Mutating a nanobody against the phosphocarrier protein HPr

The target was HPr from Bacillales, a small protein that relays phosphoryl groups during bacterial sugar uptake. The binder was a nanobody of 115 residues.

Target sequence: MIEKKVVVGLPHGLHARPAANFVKLATTFKSEIKLVKNEKEANGKSIMGVMASAIAKGDEISLVANGVDEAEAIAALEKVLLEEE

Starting nanobody: QVQLQESGGGLVQPGGSLRLSCAASGSKHRILRRGWYRQPPGKQREWVATIPAIYGDTYADSVKGRFAISRDNAKNTVYLQMNDLKPEDTAVYYCNALLILDDSWGQGTQVTVSS

The site lay on two HPr helices and their neighboring loops, with T28, F29 and K30 on one side and A71, E72, A75 and K79 on the other. The nanobody's R33, in CDR1, hydrogen bonded to T28 and formed a salt bridge with the target's E72. Framework residue Y37 and CDR2 residue T50 also hydrogen bonded to E72, while framework W47 covered the target's A71, E72 and A75. Numbering runs sequentially along each chain and follows no antibody scheme.

All structures and outcomes here were computed, and none was measured in a laboratory. Each trial mutated the best design so far and was compared with it.

The first trial changed L to Q at position 99, in CDR3, and was predicted to be helpful. Neither side chain kept in contact with HPr, so the contacts did not explain the gain. Q99 was carried forward.

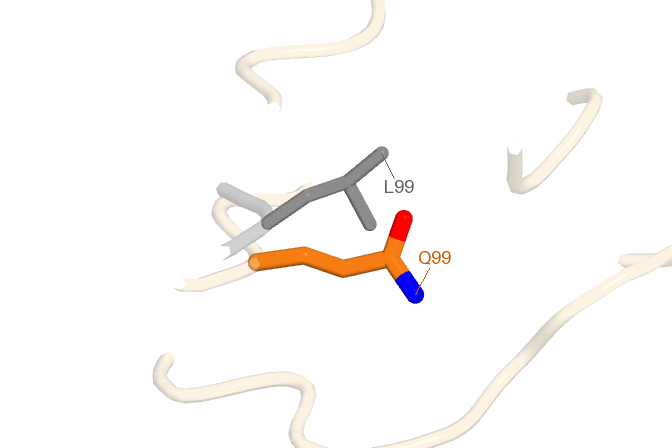
L to Q at position 99, with no target residue near enough to draw; close-ups show the old side chain in gray, the new in orange and target residues in blue. The close-ups each come from a single predicted structure, whose polar contacts are dashed; some don't hold up in repeat predictions, and the text doesn't count them.

The second trial combined R to W at position 33 with D to Y at position 103, in CDR3, and came out far behind in the prediction. R33 had bonded to the target's T28 and E72 and rested against F29, while D103 had formed a salt bridge with the target's K30. Both charge pairs were removed, and the variant could not be placed reliably on HPr. Neither mutation was kept.

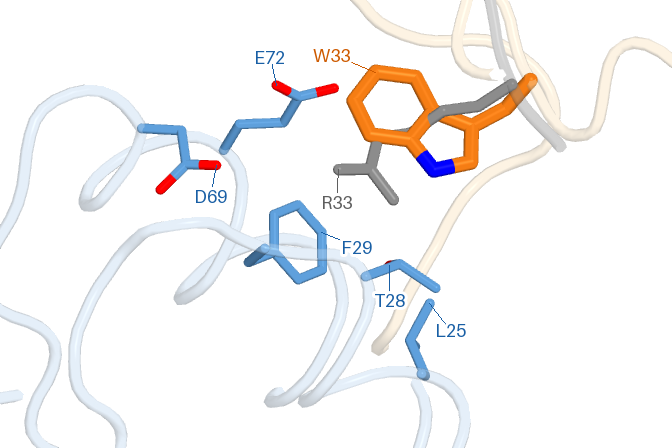
R to W at position 33, overlaid on the earlier pose, with target L25, T28, F29, D69 and E72.

The third trial made R to Y at position 33 alone, which was predicted to be very harmful. The binding arrangement was again uncertain, so replacing this arginine was enough to unsettle the model. Tyrosine can donate a hydrogen bond, but it has no positive charge to offer the target's E72. R33 stayed.

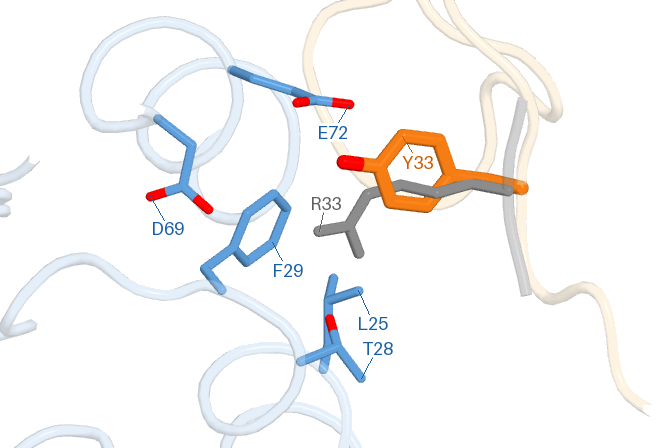
R to Y at position 33, overlaid on the earlier pose, with target L25, T28, F29, D69 and E72.

In the fourth trial, T to L at position 58, in CDR2, was predicted to be harmless but no improvement. Threonine lay against the target's A75 and K79, and leucine reached A76 as well. The extra nonpolar contact brought no evident benefit, and T58 was retained.

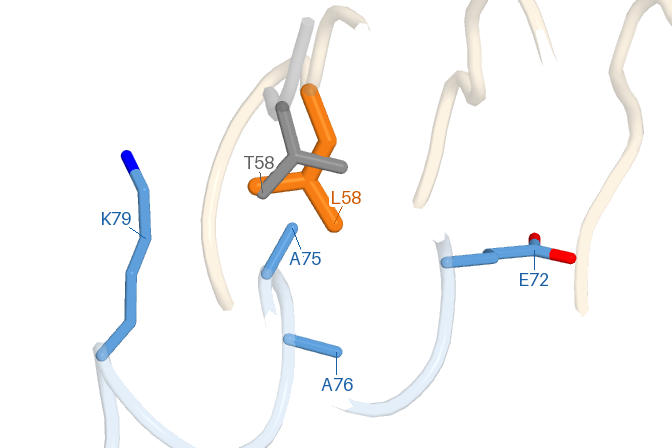
T to L at position 58, beside target E72, A75, A76 and K79.

The fifth trial, R to F at position 33, fell far behind in the prediction and was discarded. No dependable model of the complex emerged. A phenyl ring might suit the target's F29, but it cannot reproduce arginine's hydrogen bonds to T28 or its salt bridge with E72.

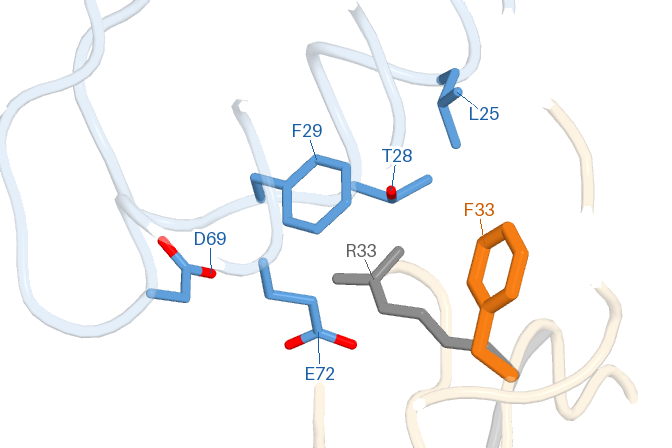
R to F at position 33, overlaid on the earlier pose, with target L25, T28, F29, D69 and E72.

The sixth trial paired G to S at position 56, in CDR2, with D to W at position 103, and came out ahead in the prediction. Glycine had only grazed the target's K79, whereas serine hydrogen bonded to it. Tryptophan gave up the salt bridge with K30 and spread across the target's K30, V68 and D69, and the nanobody's L101 came to rest on T28. Either mutation could have supplied the gain, and both were carried forward.

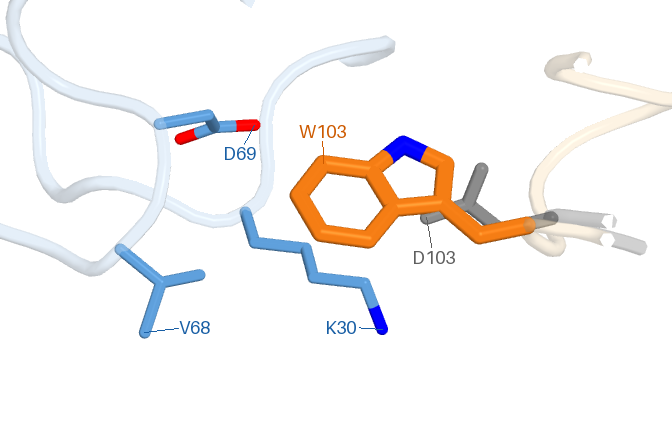
D to W at position 103, beside target K30, V68 and D69.

The seventh trial changed W to S at position 103, and was predicted to be very harmful. Serine lost touch with the target's K30, V68 and D69, and the nanobody's L101 left T28. A new contact between the nanobody's Y55 and the target's V80 did not compensate. Serine was probably too short to reach this loop surface, so W103 remained.

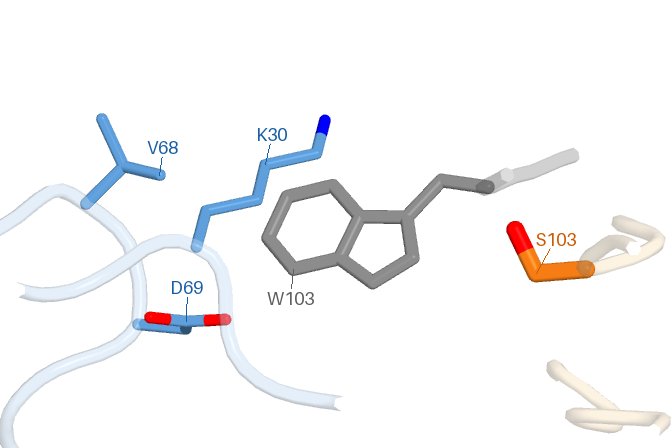
W to S at position 103, beside target K30, V68 and D69.

In the eighth trial, Y to L at position 55 and S to L at position 56, both in CDR2, came out far behind in the prediction. Like tyrosine, L55 touched the target's L25, and it added E85. L56, however, lost the hydrogen bond to the target's K79 and only brushed it. Removing hydroxyl groups beside charged residues may have been costly, but the two effects could not be separated. Both mutations were dropped.

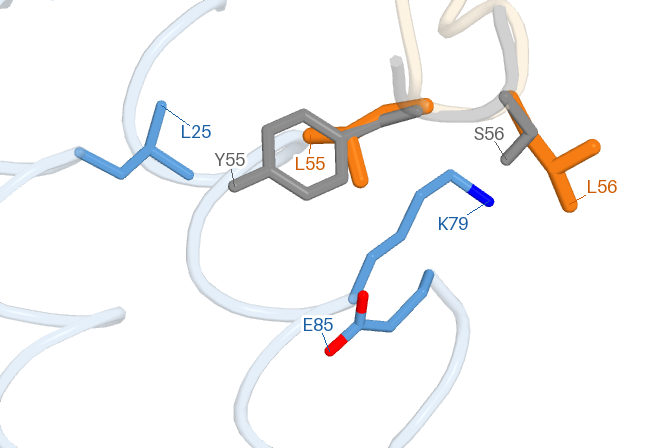
Y to L at position 55 and S to L at position 56, beside target L25, K79 and E85.

The ninth trial joined R to Y at position 33 with T to N at position 58. The pair was predicted to be very harmful and was rejected. With no trustworthy placement, it was unclear what became of position 58's contacts with the target's A75 and K79. Tyrosine at 33 had already done similar damage alone, so little was learned about asparagine.

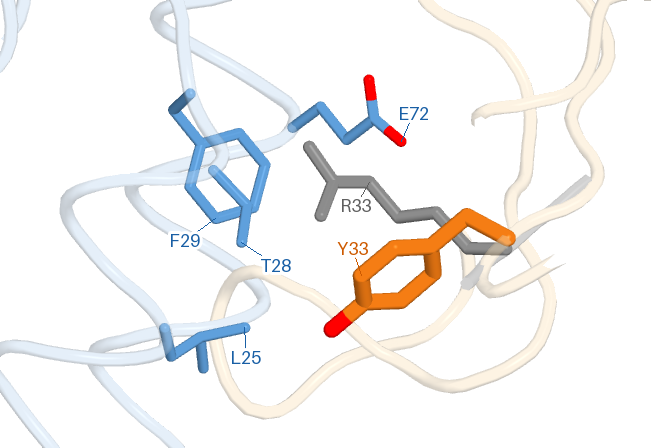
R to Y at position 33, overlaid on the earlier pose, with target L25, T28, F29 and E72.

The tenth trial changed L to G at position 98, in CDR3, and came out far ahead in the prediction. Leucine had pressed against the target's T28, which glycine hardly reached. The nanobody's L32 now met the target's K24 and T28, and R33 met L25. In exchange, the nanobody's Y55 left L25, S56 lost its hydrogen bond to K79, and L101 no longer lay against T28. Removing a bulky side chain apparently let the nanobody settle differently, with CDR1 closer to the helix. G98 was carried forward.

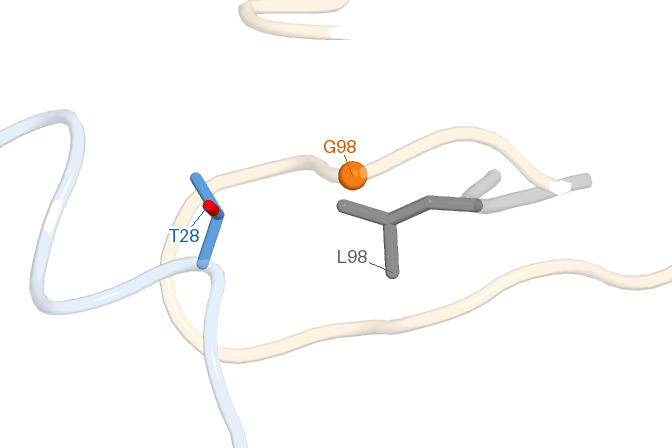
L to G at position 98, beside target T28.

The eleventh trial made R to T at position 33 and L to Q at position 101, in CDR3, and was predicted to be very harmful. R33 had been engaging the target's L25, T28, F29 and E72, and the backbone of L101 had been hydrogen bonding to that of the target's T27. The variant's position on HPr was uncertain. Loss of the arginine was the likely cause, though Q101 may have contributed, and neither change was kept.

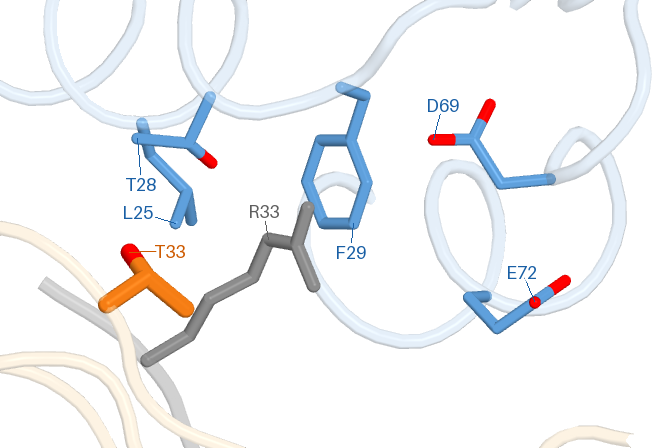
R to T at position 33, with target L25, T28, F29, D69 and E72.

In the twelfth trial, I to D at position 54, in CDR2, and W to K at position 103 came out behind in the prediction. Isoleucine had leaned on the target's E85, which aspartate scarcely met. Tryptophan had been hydrogen bonding to the target's T28 backbone and covering K30 and D69, all of which lysine only skimmed. The nanobody's Y55 also left the target's N21, and L101 lost its backbone bond to T27. Each mutation put a charge near a like charge, at E85 or K30, so repulsion was plausible. Both were discarded.

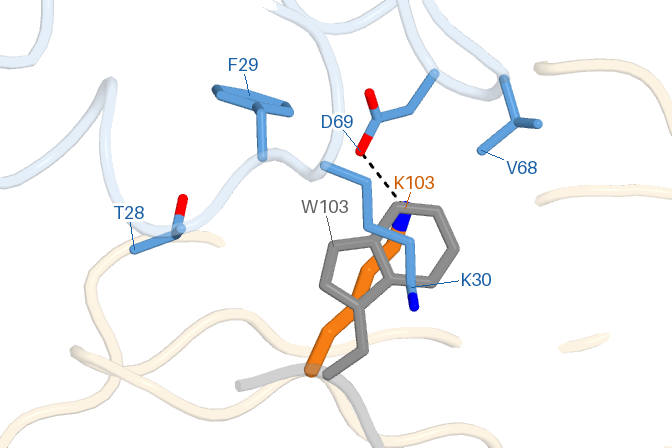
W to K at position 103, beside target T28, F29, K30, V68 and D69.

The thirteenth trial, I to R at position 54, came out about level in the prediction. Arginine kept the contact with the target's E85 and added a salt bridge to it. The nanobody's Y55 lost its close fit against N21 and gained one against E85, while S56 traded its packing against K79 for a hydrogen bond. A salt bridge to the target's last residue may be too exposed to add much, and I54 stayed.

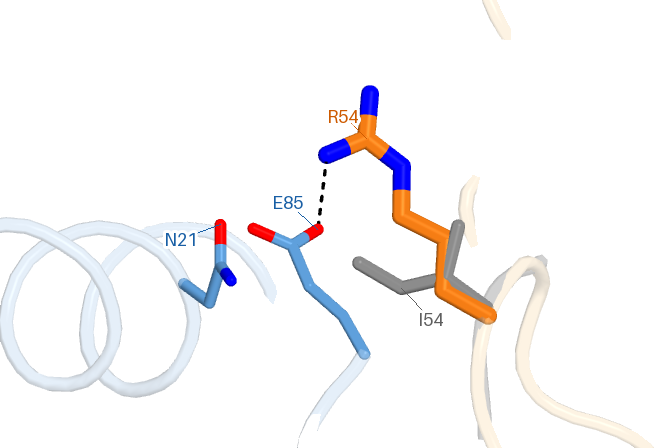
I to R at position 54, beside target N21 and E85.

The fourteenth trial applied R to Y at position 33 to the design carrying G98, and was predicted to be very harmful. Once more the complex could not be modelled with confidence. The resettled interface evidently still relied on arginine linking the target's T28 and E72, so R33 was retained.

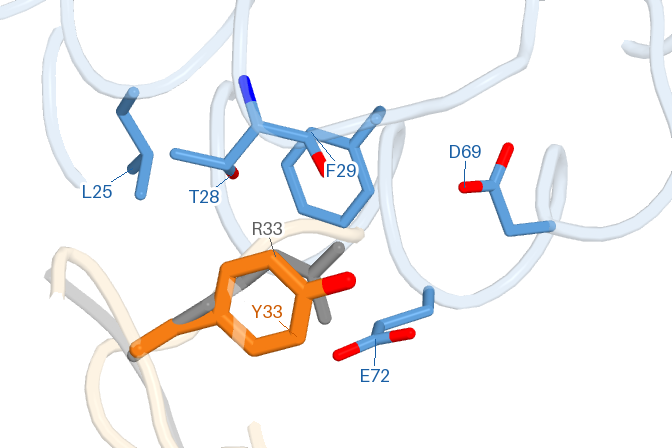
R to Y at position 33, overlaid on the earlier pose, with target L25, T28, F29, D69 and E72.

The fifteenth trial combined G to F at position 98 with L to N at position 101, and came out far behind in the prediction. Phenylalanine lay against the target's T28, much as leucine once had, and N101 lost the backbone bond to T27. The nanobody's L32 left the target's K24, R33 left L25, and Y55 lost its hydrogen bond to N21. Y55 returned to L25, and S56 bonded to K79 again. This reversal suggested that bulk at 98 forced the earlier arrangement, although N101 may have shared the blame. Neither mutation was kept.

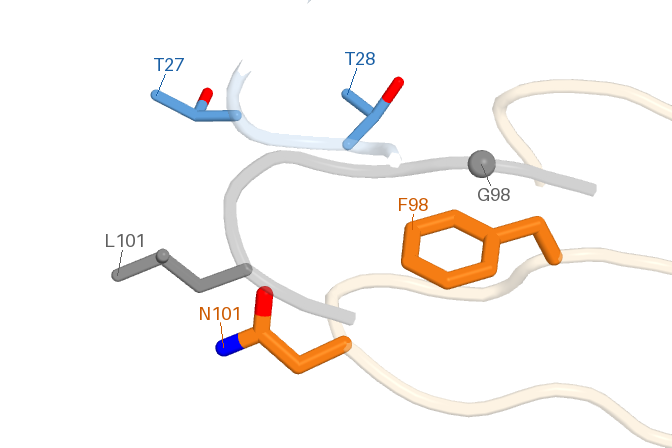
G to F at position 98 and L to N at position 101, beside target T27 and T28.

In the sixteenth trial, S to W at position 56 and D to Y at position 57, in CDR2, were together predicted to be very harmful. Serine had rested against the target's K79 and hydrogen bonded to E83 through both backbone and side chain. Tryptophan lost those bonds and only grazed K79, and the nanobody's Y55 lost K79 too. Position 57 made only marginal contact with K79 either way. The contacts pointed to crowding at 56, without isolating it, and the pair was dropped.

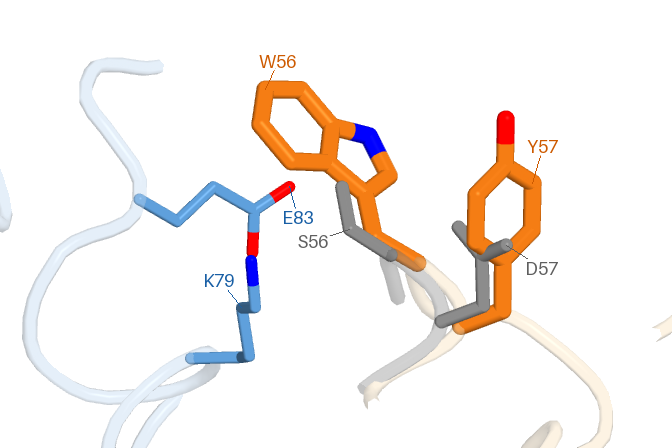
S to W at position 56 and D to Y at position 57, beside target K79 and E83.

The seventeenth trial made T to V at position 58 and W to Q at position 103, and came out ahead in the prediction. Valine kept threonine's contacts with the target's A75 and K79. Glutamine preserved the hydrogen bond to the target's T28 backbone and replaced tryptophan's packing against K30 and D69 with a hydrogen bond to D69. The nanobody's L32 also gained the target's L25. A long, neutral amide seemed to suit this polar loop, though the credit could not be divided. Both mutations were carried forward.

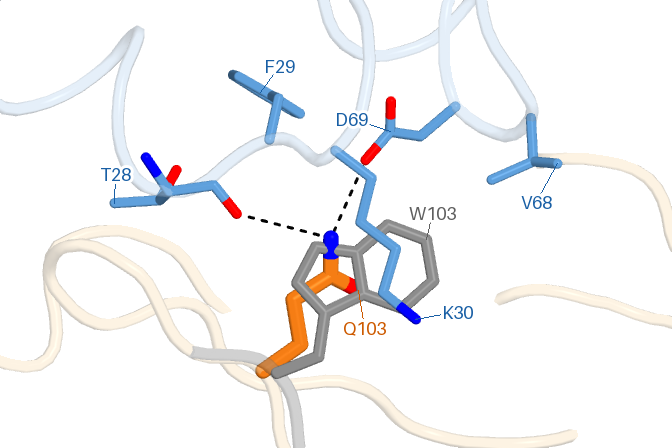
W to Q at position 103, beside target T28, F29, K30, V68 and D69.

The eighteenth trial, Y to G at position 55, was predicted to be harmful. Tyrosine had hydrogen bonded to the target's N21 and lain across K79, V80 and E83, whereas glycine only brushed E83. The nanobody's L32, I54 and S56 lost their packing against L25, E85 and K79, respectively, although V58 gained A76. The ring probably both filled space and steadied its neighbors, and Y55 stayed.

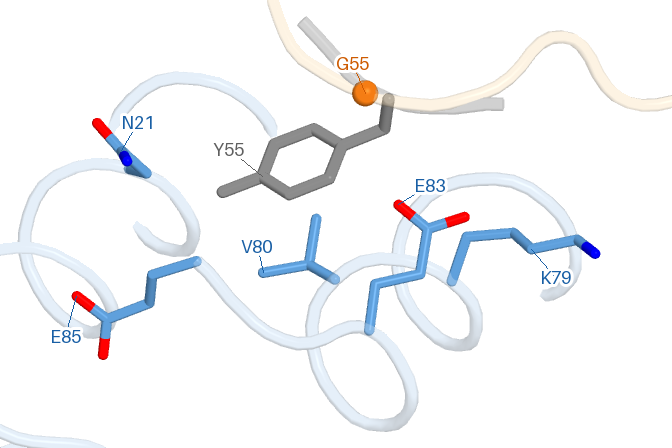
Y to G at position 55, beside target N21, K79, V80, E83 and E85.

In the nineteenth trial, Q to E at position 99 was predicted to be harmless, with no gain. Both side chains only skirted the target's T27 and T28, so the added charge apparently had little to act on. Q99 was retained.

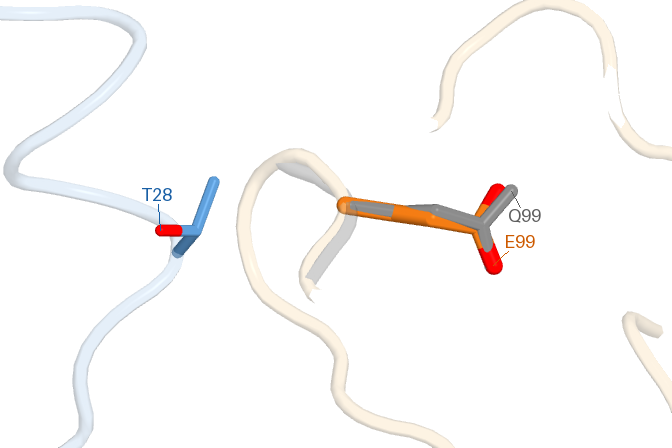
Q to E at position 99, beside target T28.

The best design overall was the one from the seventeenth trial. It differed from the start by S56, V58, G98, Q99 and Q103, came out far ahead of it in the prediction, and had a confidently modelled interface.

Final nanobody: QVQLQESGGGLVQPGGSLRLSCAASGSKHRILRRGWYRQPPGKQREWVATIPAIYSDVYADSVKGRFAISRDNAKNTVYLQMNDLKPEDTAVYYCNAGQILDQSWGQGTQVTVSS

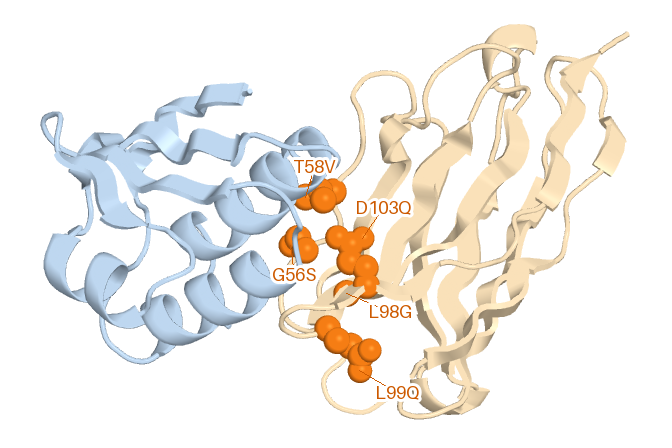
The final complex, with HPr in pale blue, the nanobody in pale orange and side chains that differ from the start as orange spheres.

For this target, the predictions favored an interface built around the nanobody's R33, which linked HPr's T28 and E72 while lying against L25 and F29. The nanobody's Y37, W47 and T50 supported it around E72, though they were never varied. In CDR3, the predictions favored glycine at 98, apparently making room for L32 to meet the target's K24, L25 and T28. They also favored a long, neutral hydrogen bond donor at 103, able to reach the target's T28 backbone and D69, with L101 bonding through its backbone to T27. In CDR2, the preferred design had tyrosine at 55 spanning the target's N21 and V80, a small polar residue at 56 beside K79 and E83, and a modest side chain such as valine at 58 against A75. The predictions argued against replacing R33, shrinking 55 to glycine or 103 to serine, and, less certainly, against bulk at 56 or 98 and like charges facing the target's K30 or E85.